Mutating a minibinder against Globin-3

The target is Globin-3 from Paramphistomidae.

Target sequence: MTLTKHEQDILLKELGPHVDTPAHIVETGLGAYHALFTAHPQYIIHFSRLEGHTIENVMQSEGIKHYARTLTEAIVHMLKEISNDAEVKKIAAQYGKDHTSRKVTKDEFMSGEPIFTKYFQNLVKDAEGKAAVEKFLKHVFPMMAAEI

Starting binder sequence: MIEFVKDVLQDFFKEYGLDEKLADEFISRMEEVMKKAKNKTISQEEADKEGSAIGEEMVEKIAKANPDLSEEEMKKVRLVIRLNKNFILWLASR

In silico complex, binder last:
């Protein structure tokens, strides 16, 4: 099940201000990873660019900015292509492959979905948009996890 | 963003059986530091120092209120409080 055009339009409109510049893309991803590490501080071990950092200083690292940018770019890219399921699957598969190198399990990866869902729902005011965030992320997370 | 940080921290407190009112107190105190830093009543260096003191006081309060937490659980609590203190100070500085 994919998003309707209406659902896609809501999300693109409401997320637009959060992803309209490179700086906003990074900041948006930083919020997502802040939520992830608050819920699961032990997951820092899965991120090779964060070696040498602790949970308390990770959000100020150069390494987290890379992961924040790539997460946000992948999400936006999949959202823009959501009507083309073959293209979404391709983007999701590439993101999953790029993310799997550090011994993360499928279950650990999937535990991030409810956390990211809640975070992106927070960026969206419309109740229909919040439901669309959940629908979207529940659609793409299994596609990404399939390559882990 | 600060309201979302509060919500995420409350979820963590709930999971660990901690008094969610302490999360509210922590956020409220950090918000006052942010406000002073943004309106230039204090420098960013002063804000970092004040925020660090708030974080350590909160860790101590949690430890005193929850003597049954294991060493590992208390270590995780300490790290999560420090993560959130630093993230909030970063939000104030941007």
């Amino acid at each position: 099940m994919t998003l309707t055009k209406h659902e896609q339009d809501i999300l693109l409109k409401e997320l637009g201000p959060h992803v309209d510049t490179p700086a906003h893309i990074v900041e948006t991803g930083l919020g997502a990873y802040h939520a992830l590490f608050t819920a699961h501080p032990q997951y820092i071990i899965h991120f090779s660019r964060l070696e040498g950092h602790t949970i308390e200083n990770v959000m100020q690292s150069e390494g987290i900015k890379h992961y924040a940018r790539t997460l946000t770019e992948a999400i936006v890219h999949m959202l823009k292509e959501i009507s083309n399921d073959a293209e979404v699957k391709k983007i999701a598969a590439q993101y999953g492959k790029d993310h799997t190198s550090r011994k993360v399990t499928k279950d650990e990866f999937m535990s991030g979905e409810p956390i990211f869902t809640k975070y992106f729902q927070n960026l969206v005011k419309d109740a229909e948009g919040k439901a669309a965030v959940e629908k979207f992320l529940k659609h793409v997370f299994p596609m990404m996890a399939a390559e882990i | 963003m600060i309201e979302f940080v509060k919500d995420v921290l409350q979820d963590f407190f709930k999971e660990y059986g901690l008094d969610e009112k302490l999360a509210d107190e922590f956020i409220s105190r950090m918000e006052e530091v942010m406000k002073k830093a943004k309106n230039k009543t204090i420098s960013q260096e002063e804000a970092d120092k004040e925020g660090s003191a708030i974080g350590e006081e909160m860790v101590e309060k949690i430890a005193k209120a929850n003597p049954d937490l294991s060493e590992e659980e208390m270590k995780k609590v300490r790290l999560v409080i420090r993560l959130n203190k630093n993230f909030i100070l970063w939000l104030a500085s941007r």

Every structure here, and the effect of every mutation, comes from computational prediction rather than measurement.

Is the predicted effect of the binder mutation p.Arg82Ala on affinity positive, negative, or null? Result: null, or nearly so. Arg82, in the binder's fourth helix, forms a salt bridge with the target's Glu56. Alanine still touches that residue but cannot pair with its charge, so the bridge appears dispensable. The starting design remains the incumbent, the best design so far.

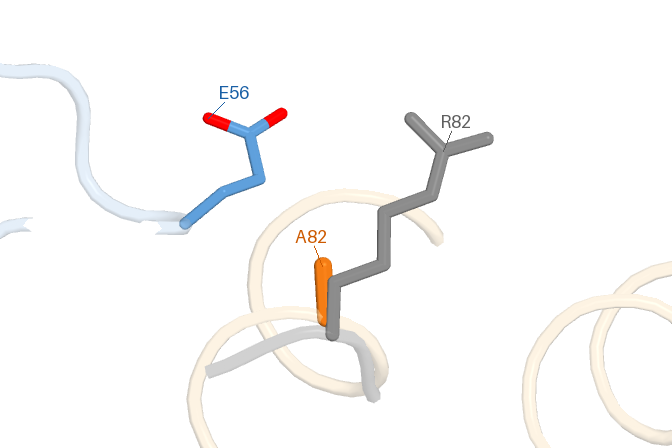
The p.Arg82Ala mutation beside target Glu56, with the old side chain gray, the new one orange and the target blue. The close-ups each come from a single predicted structure, whose polar contacts are dashed; some don't hold up in repeat predictions, and the text doesn't count them.

Where does the p.Phe4Leu + p.Phe87Ile variant land relative to the incumbent in predicted binding? Result: on par, and the incumbent stays. In the first helix, Phe4 lies against the target's Ala35, Lys118, Tyr119 and Asn122, whereas leucine meets Gly31, His34 and Tyr119. In the fourth, isoleucine keeps both of Phe87's target partners, His34 and Met59. This pair of smaller hydrophobic side chains seems an adequate substitute.

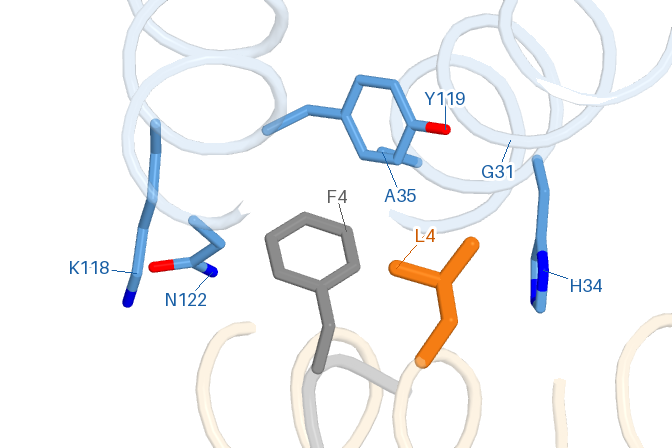
The p.Phe4Leu mutation among target Gly31, His34, Ala35, Lys118, Tyr119 and Asn122.

Is predicted binding lower or higher after p.Phe87Leu? Result: much lower, so the variant is dropped. Leucine keeps contact with the target's His34 but loses Met59. Isoleucine, equal in size but differently branched, reached both, although alongside another mutation. The inference is that shape matters here as well as hydrophobicity.

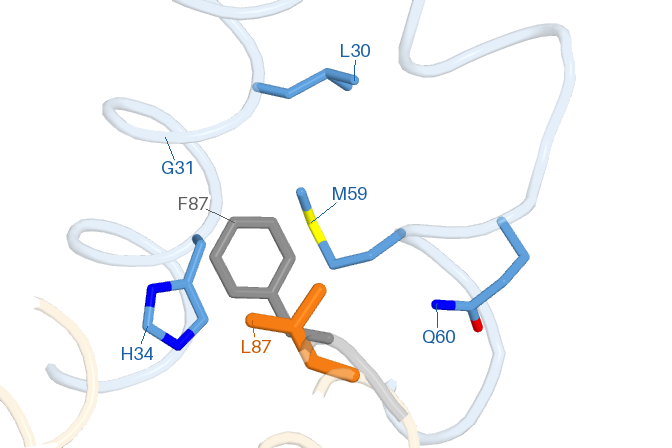
The p.Phe87Leu mutation near target Leu30, His34 and Met59.

Does p.Val5Ile + p.Asn86Gly weaken the modelled interaction? Result: no, it tightens, and this variant becomes the incumbent. Isoleucine rests on the target's His34 as valine did, with an extra carbon to bury. Glycine gives up Asn86's hydrogen bond to the backbone of target Glu56 and only grazes that residue. Nearby, binder Leu79, Val80 and Arg82 gain contacts with target Pro41, Thr38 and Ile55, respectively. The fourth helix may be seating better, but neither mutation can be credited alone.

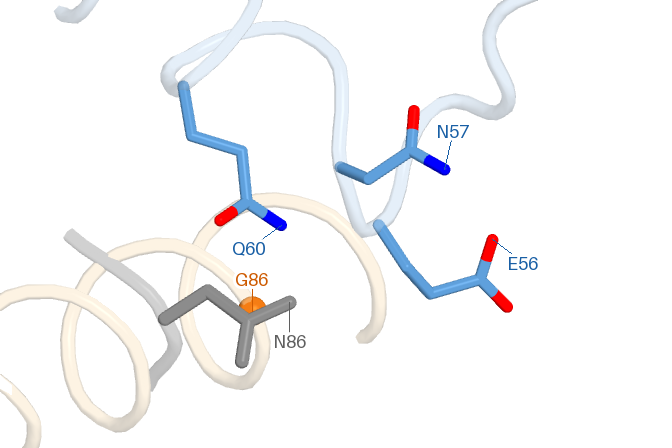
The p.Asn86Gly mutation near target Glu56, Asn57 and Gln60.

If the p.Leu79Gln variant were made, would it be expected to lose grip on the target? Result: no, its grip stays about the same, and the incumbent stands. Glutamine lies against the target's Pro41 and Ile55 just as leucine does. Its carbon stem can presumably supply that packing despite the polar tip.

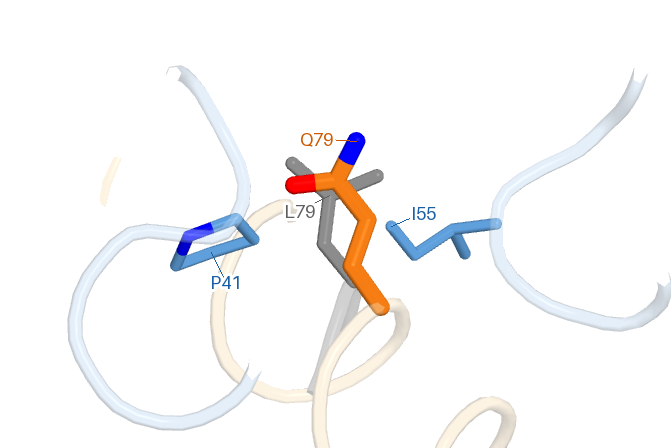
The p.Leu79Gln mutation beside target Pro41 and Ile55.

Is the predicted effect of p.Leu79Gly + p.Asn84Arg positive, negative, or null? Result: strongly negative, and the pair is discarded. Glycine removes the side chain that covers target Pro41 and Ile55, while long, charged arginine replaces an asparagine that hydrogen bonds to target His34 and Thr38. Lost packing and crowding are both plausible causes, but the model cannot place this binder reliably, so its new contacts are unknown.

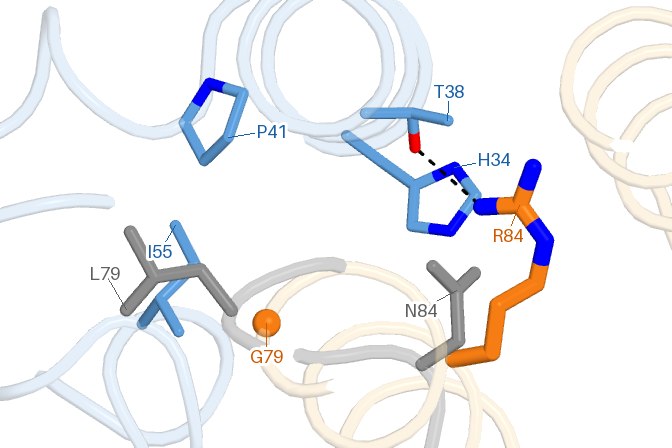
The p.Leu79Gly and p.Asn84Arg mutations with target His34, Thr38, Pro41 and Ile55.

Where does p.Phe4Tyr land relative to the incumbent in the predictions? Result: on par, so it is not adopted. In the incumbent, Phe4 sits against the target's Asn122 and Leu123. Tyrosine keeps both and adds Tyr119. There seems to be room for the hydroxyl, without any clear benefit.

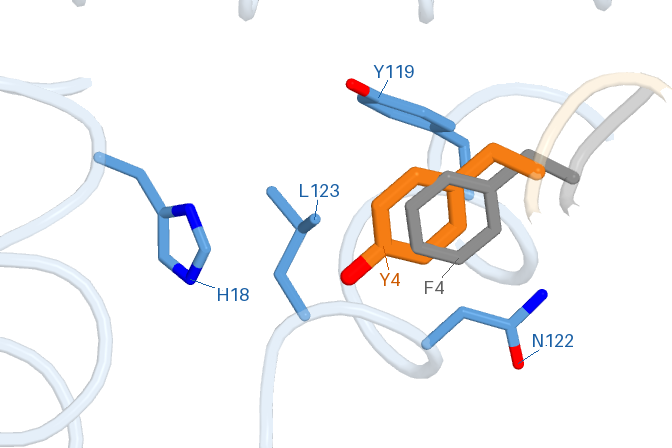
The p.Phe4Tyr mutation near target His18, Tyr119, Asn122 and Leu123.

Is computed binding lower or higher after p.Val80Met + p.Leu83Lys? Result: far lower, and the incumbent holds. Val80 touches target Thr38 and Pro41, while Leu83 nestles into a largely hydrophobic patch formed by target Phe37, Thr38, Ile55 and Met59. Burying lysine's charge there would probably be costly, though the longer methionine could also interfere. No dependable bound arrangement emerges to help tell these apart.

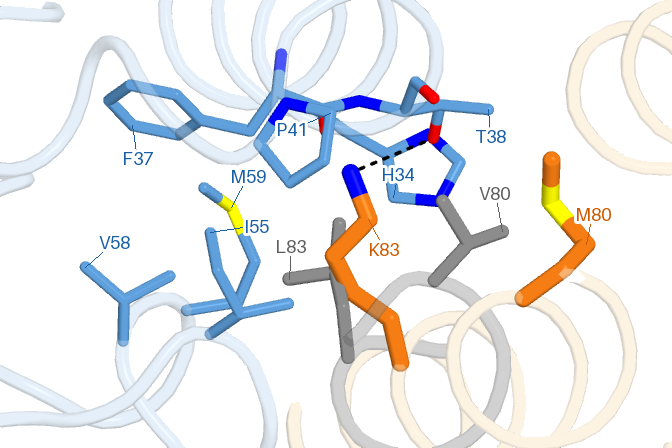
The p.Val80Met and p.Leu83Lys mutations among target Phe37, Thr38, Pro41, Ile55 and Met59.

Does p.Ile5Ser + p.Gly86Arg weaken the predicted interaction? Result: yes, it does, and neither mutation is kept. Small, polar serine abandons Ile5's contact with target His34 and only brushes Tyr119 and Asn122. Arginine packs against target Glu56 and Gln60 and hydrogen bonds to the latter. Lost hydrophobic packing may outweigh that new bond, or bulk at position 86 may itself be unwelcome.

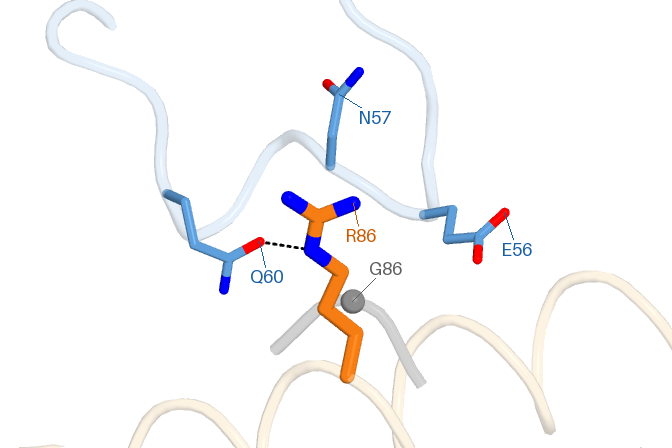
The p.Gly86Arg mutation near target Glu56, Asn57 and Gln60.

Would the p.Leu83Asn variant be expected to lose grip? Result: yes, its grip loosens greatly, and it is set aside. Asparagine is close to leucine in size but polar. It keeps the target's Ile55 and Met59 while losing Phe37 and Thr38, and binder Val8 slips off target His34 and Ala35. As a lone mutation, this is direct evidence that the model favors a hydrophobic side chain in this patch.

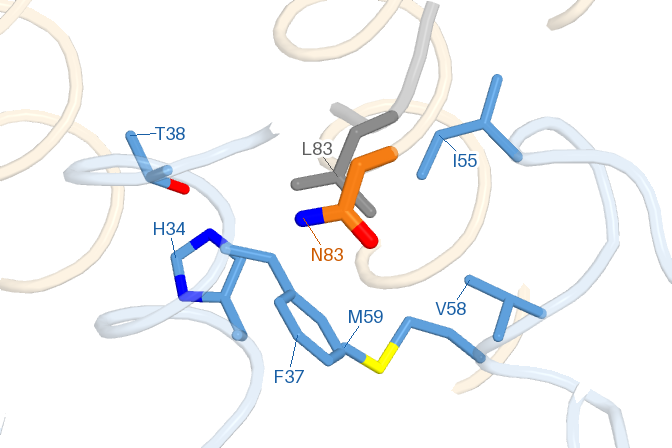
The p.Leu83Asn mutation among target Phe37, Thr38, Ile55 and Met59.

Is the modelled effect of p.Leu83Phe + p.Gly86Val positive, negative, or null? Result: strongly negative, leaving the incumbent in place. Phenylalanine retains all of leucine's target partners and adds His34. Valine presses on target Glu56, while binder Arg82 loses its salt bridge to Glu56 and its contact with Ile55. That bridge looked dispensable earlier, so the contacts explain the drop poorly. Either larger side chain might disturb the seating of the helix.

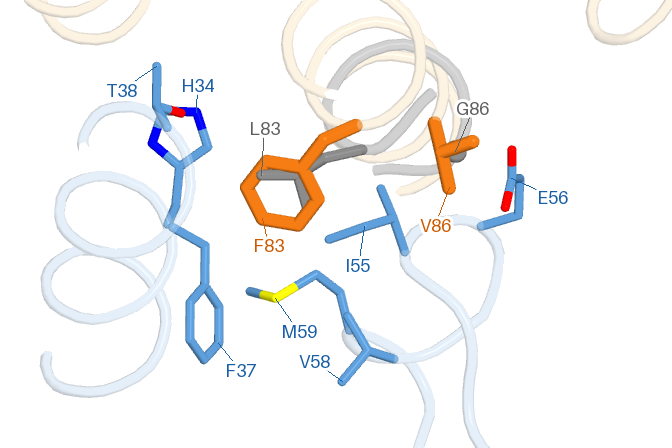
The p.Leu83Phe and p.Gly86Val mutations near target His34, Phe37, Thr38, Ile55, Glu56 and Met59.

Where does the model put p.Asp7Leu relative to the incumbent? Result: above it, making this the new incumbent. Asp7, in the first helix, has no stable target partner, and leucine only skims target Asn122. Elsewhere, binder Met1, Asp11 and Phe12 gain contacts with target Glu27, Lys118 and Thr38, respectively. The benefit may be indirect, since leucine favors a helix more than aspartate does and removes a negative charge.

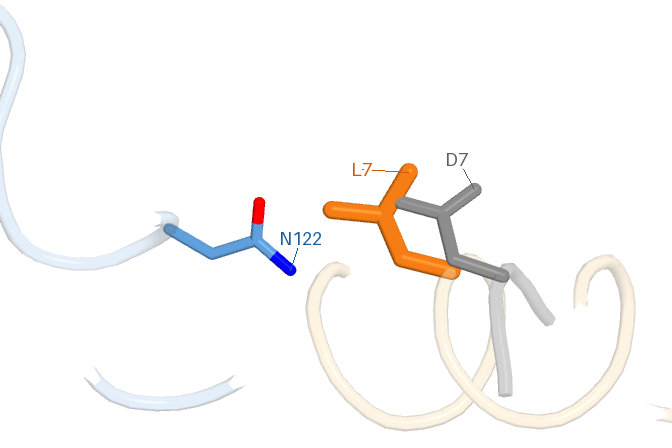
The p.Asp7Leu mutation beside target Asn122.

Is predicted binding lower or higher after p.Phe4Tyr + p.Trp90Tyr? Result: higher, and both mutations enter the incumbent. Tyr4 keeps phenylalanine's current target partners, Tyr119, Asn122 and Leu123. In the fourth helix, Tyr90 gives up tryptophan's contact with target Leu30, keeps Gln60 and adds a hydrogen bond to Lys65. Since p.Phe4Tyr alone made little difference, that bond is a tempting explanation, but the earlier test lacked Leu7 and p.Trp90Tyr has not been tried alone.

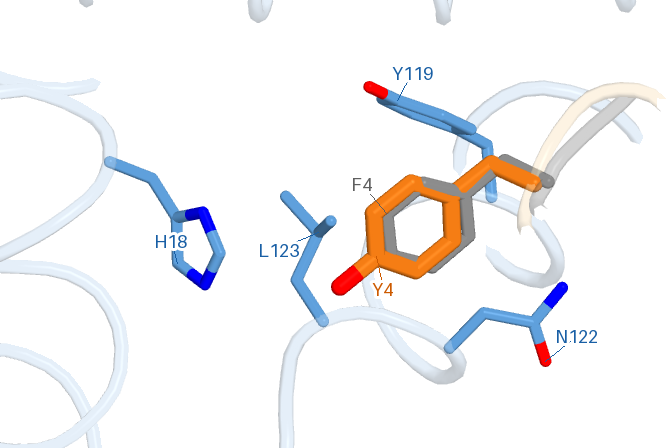
The p.Phe4Tyr mutation with target His18, Tyr119, Asn122 and Leu123.

Does p.Ile5Tyr weaken the computed interaction? Result: yes, so isoleucine stays. Tyrosine makes only glancing contact with target His34, where isoleucine packs. Binder Tyr4 gains a hydrogen bond to the backbone of target Asn122 but loses Tyr119, and binder Met1 and Leu7 also lose contacts. The ring probably fits poorly and shifts the first helix.

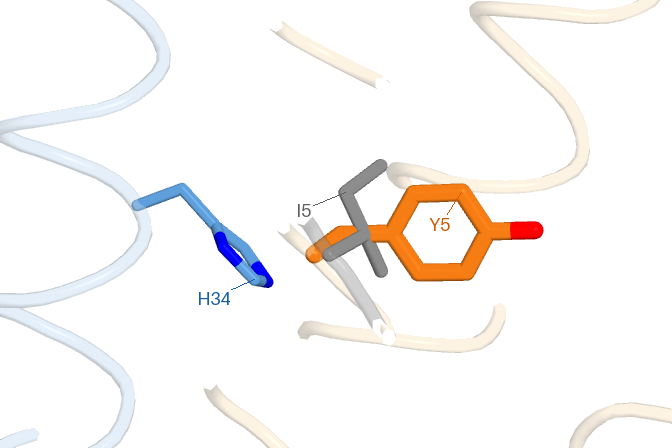
The p.Ile5Tyr mutation beside target His34.

Would the p.Leu7Lys variant be predicted to lose grip? Result: no, its grip is essentially unchanged, and the incumbent keeps leucine. Leu7 now rests on target Asn122, and lysine does likewise. Both have nonpolar carbons to offer and suit a helix better than aspartate, which may explain why they perform alike.

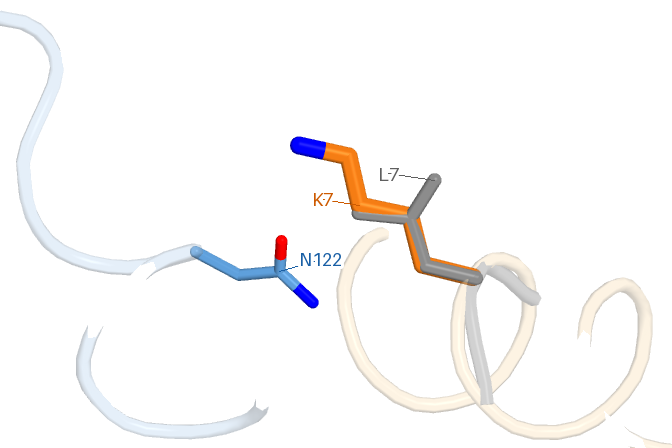
The p.Leu7Lys mutation beside target Asn122.

The best design overall carries p.Phe4Tyr + p.Val5Ile + p.Asp7Leu + p.Asn86Gly + p.Trp90Tyr. It is predicted to bind far better than the starting design, with a confidently modelled interface.

Final binder sequence: MIEYIKLVLQDFFKEYGLDEKLADEFISRMEEVMKKAKNKTISQEEADKEGSAIGEEMVEKIAKANPDLSEEEMKKVRLVIRLNKGFILYLASR

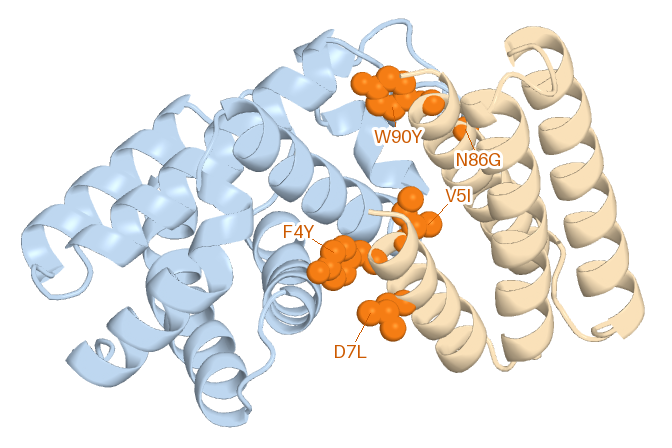
The final complex, with the target pale blue, the binder pale orange and the side chains that differ from the start as orange spheres.

What, then, does this target want from a binder? The predictions favor hydrophobic packing by the first and fourth helices around the target's His34 and Thr38. Binder position 83 does best with leucine, against target Phe37, Ile55 and Met59. Position 87 needs a hydrophobic shape that reaches both His34 and Met59, as phenylalanine does. Position 5 suits a compact aliphatic residue such as isoleucine on His34, beside binder Val8. Binder Asn84, which hydrogen bonds to His34, and Gly86 are worth keeping, though neither was tested alone.

The margins are more forgiving. Position 4 takes phenylalanine or tyrosine against target Tyr119, Asn122 and Leu123, position 7 leucine or lysine, and position 79 leucine or glutamine. Tyrosine at 90 offers a hydrogen bond to target Lys65, while the salt bridge from position 82 appears optional.

The predictions argue most directly against asparagine at 83, leucine at 87, tyrosine at 5 and aspartate at 7. Paired mutations also suggest caution with charge or bulk at 83, larger side chains at 80, 84 and 86, serine at 5 and glycine at 79. Added contacts alone are no assurance of tighter predicted binding.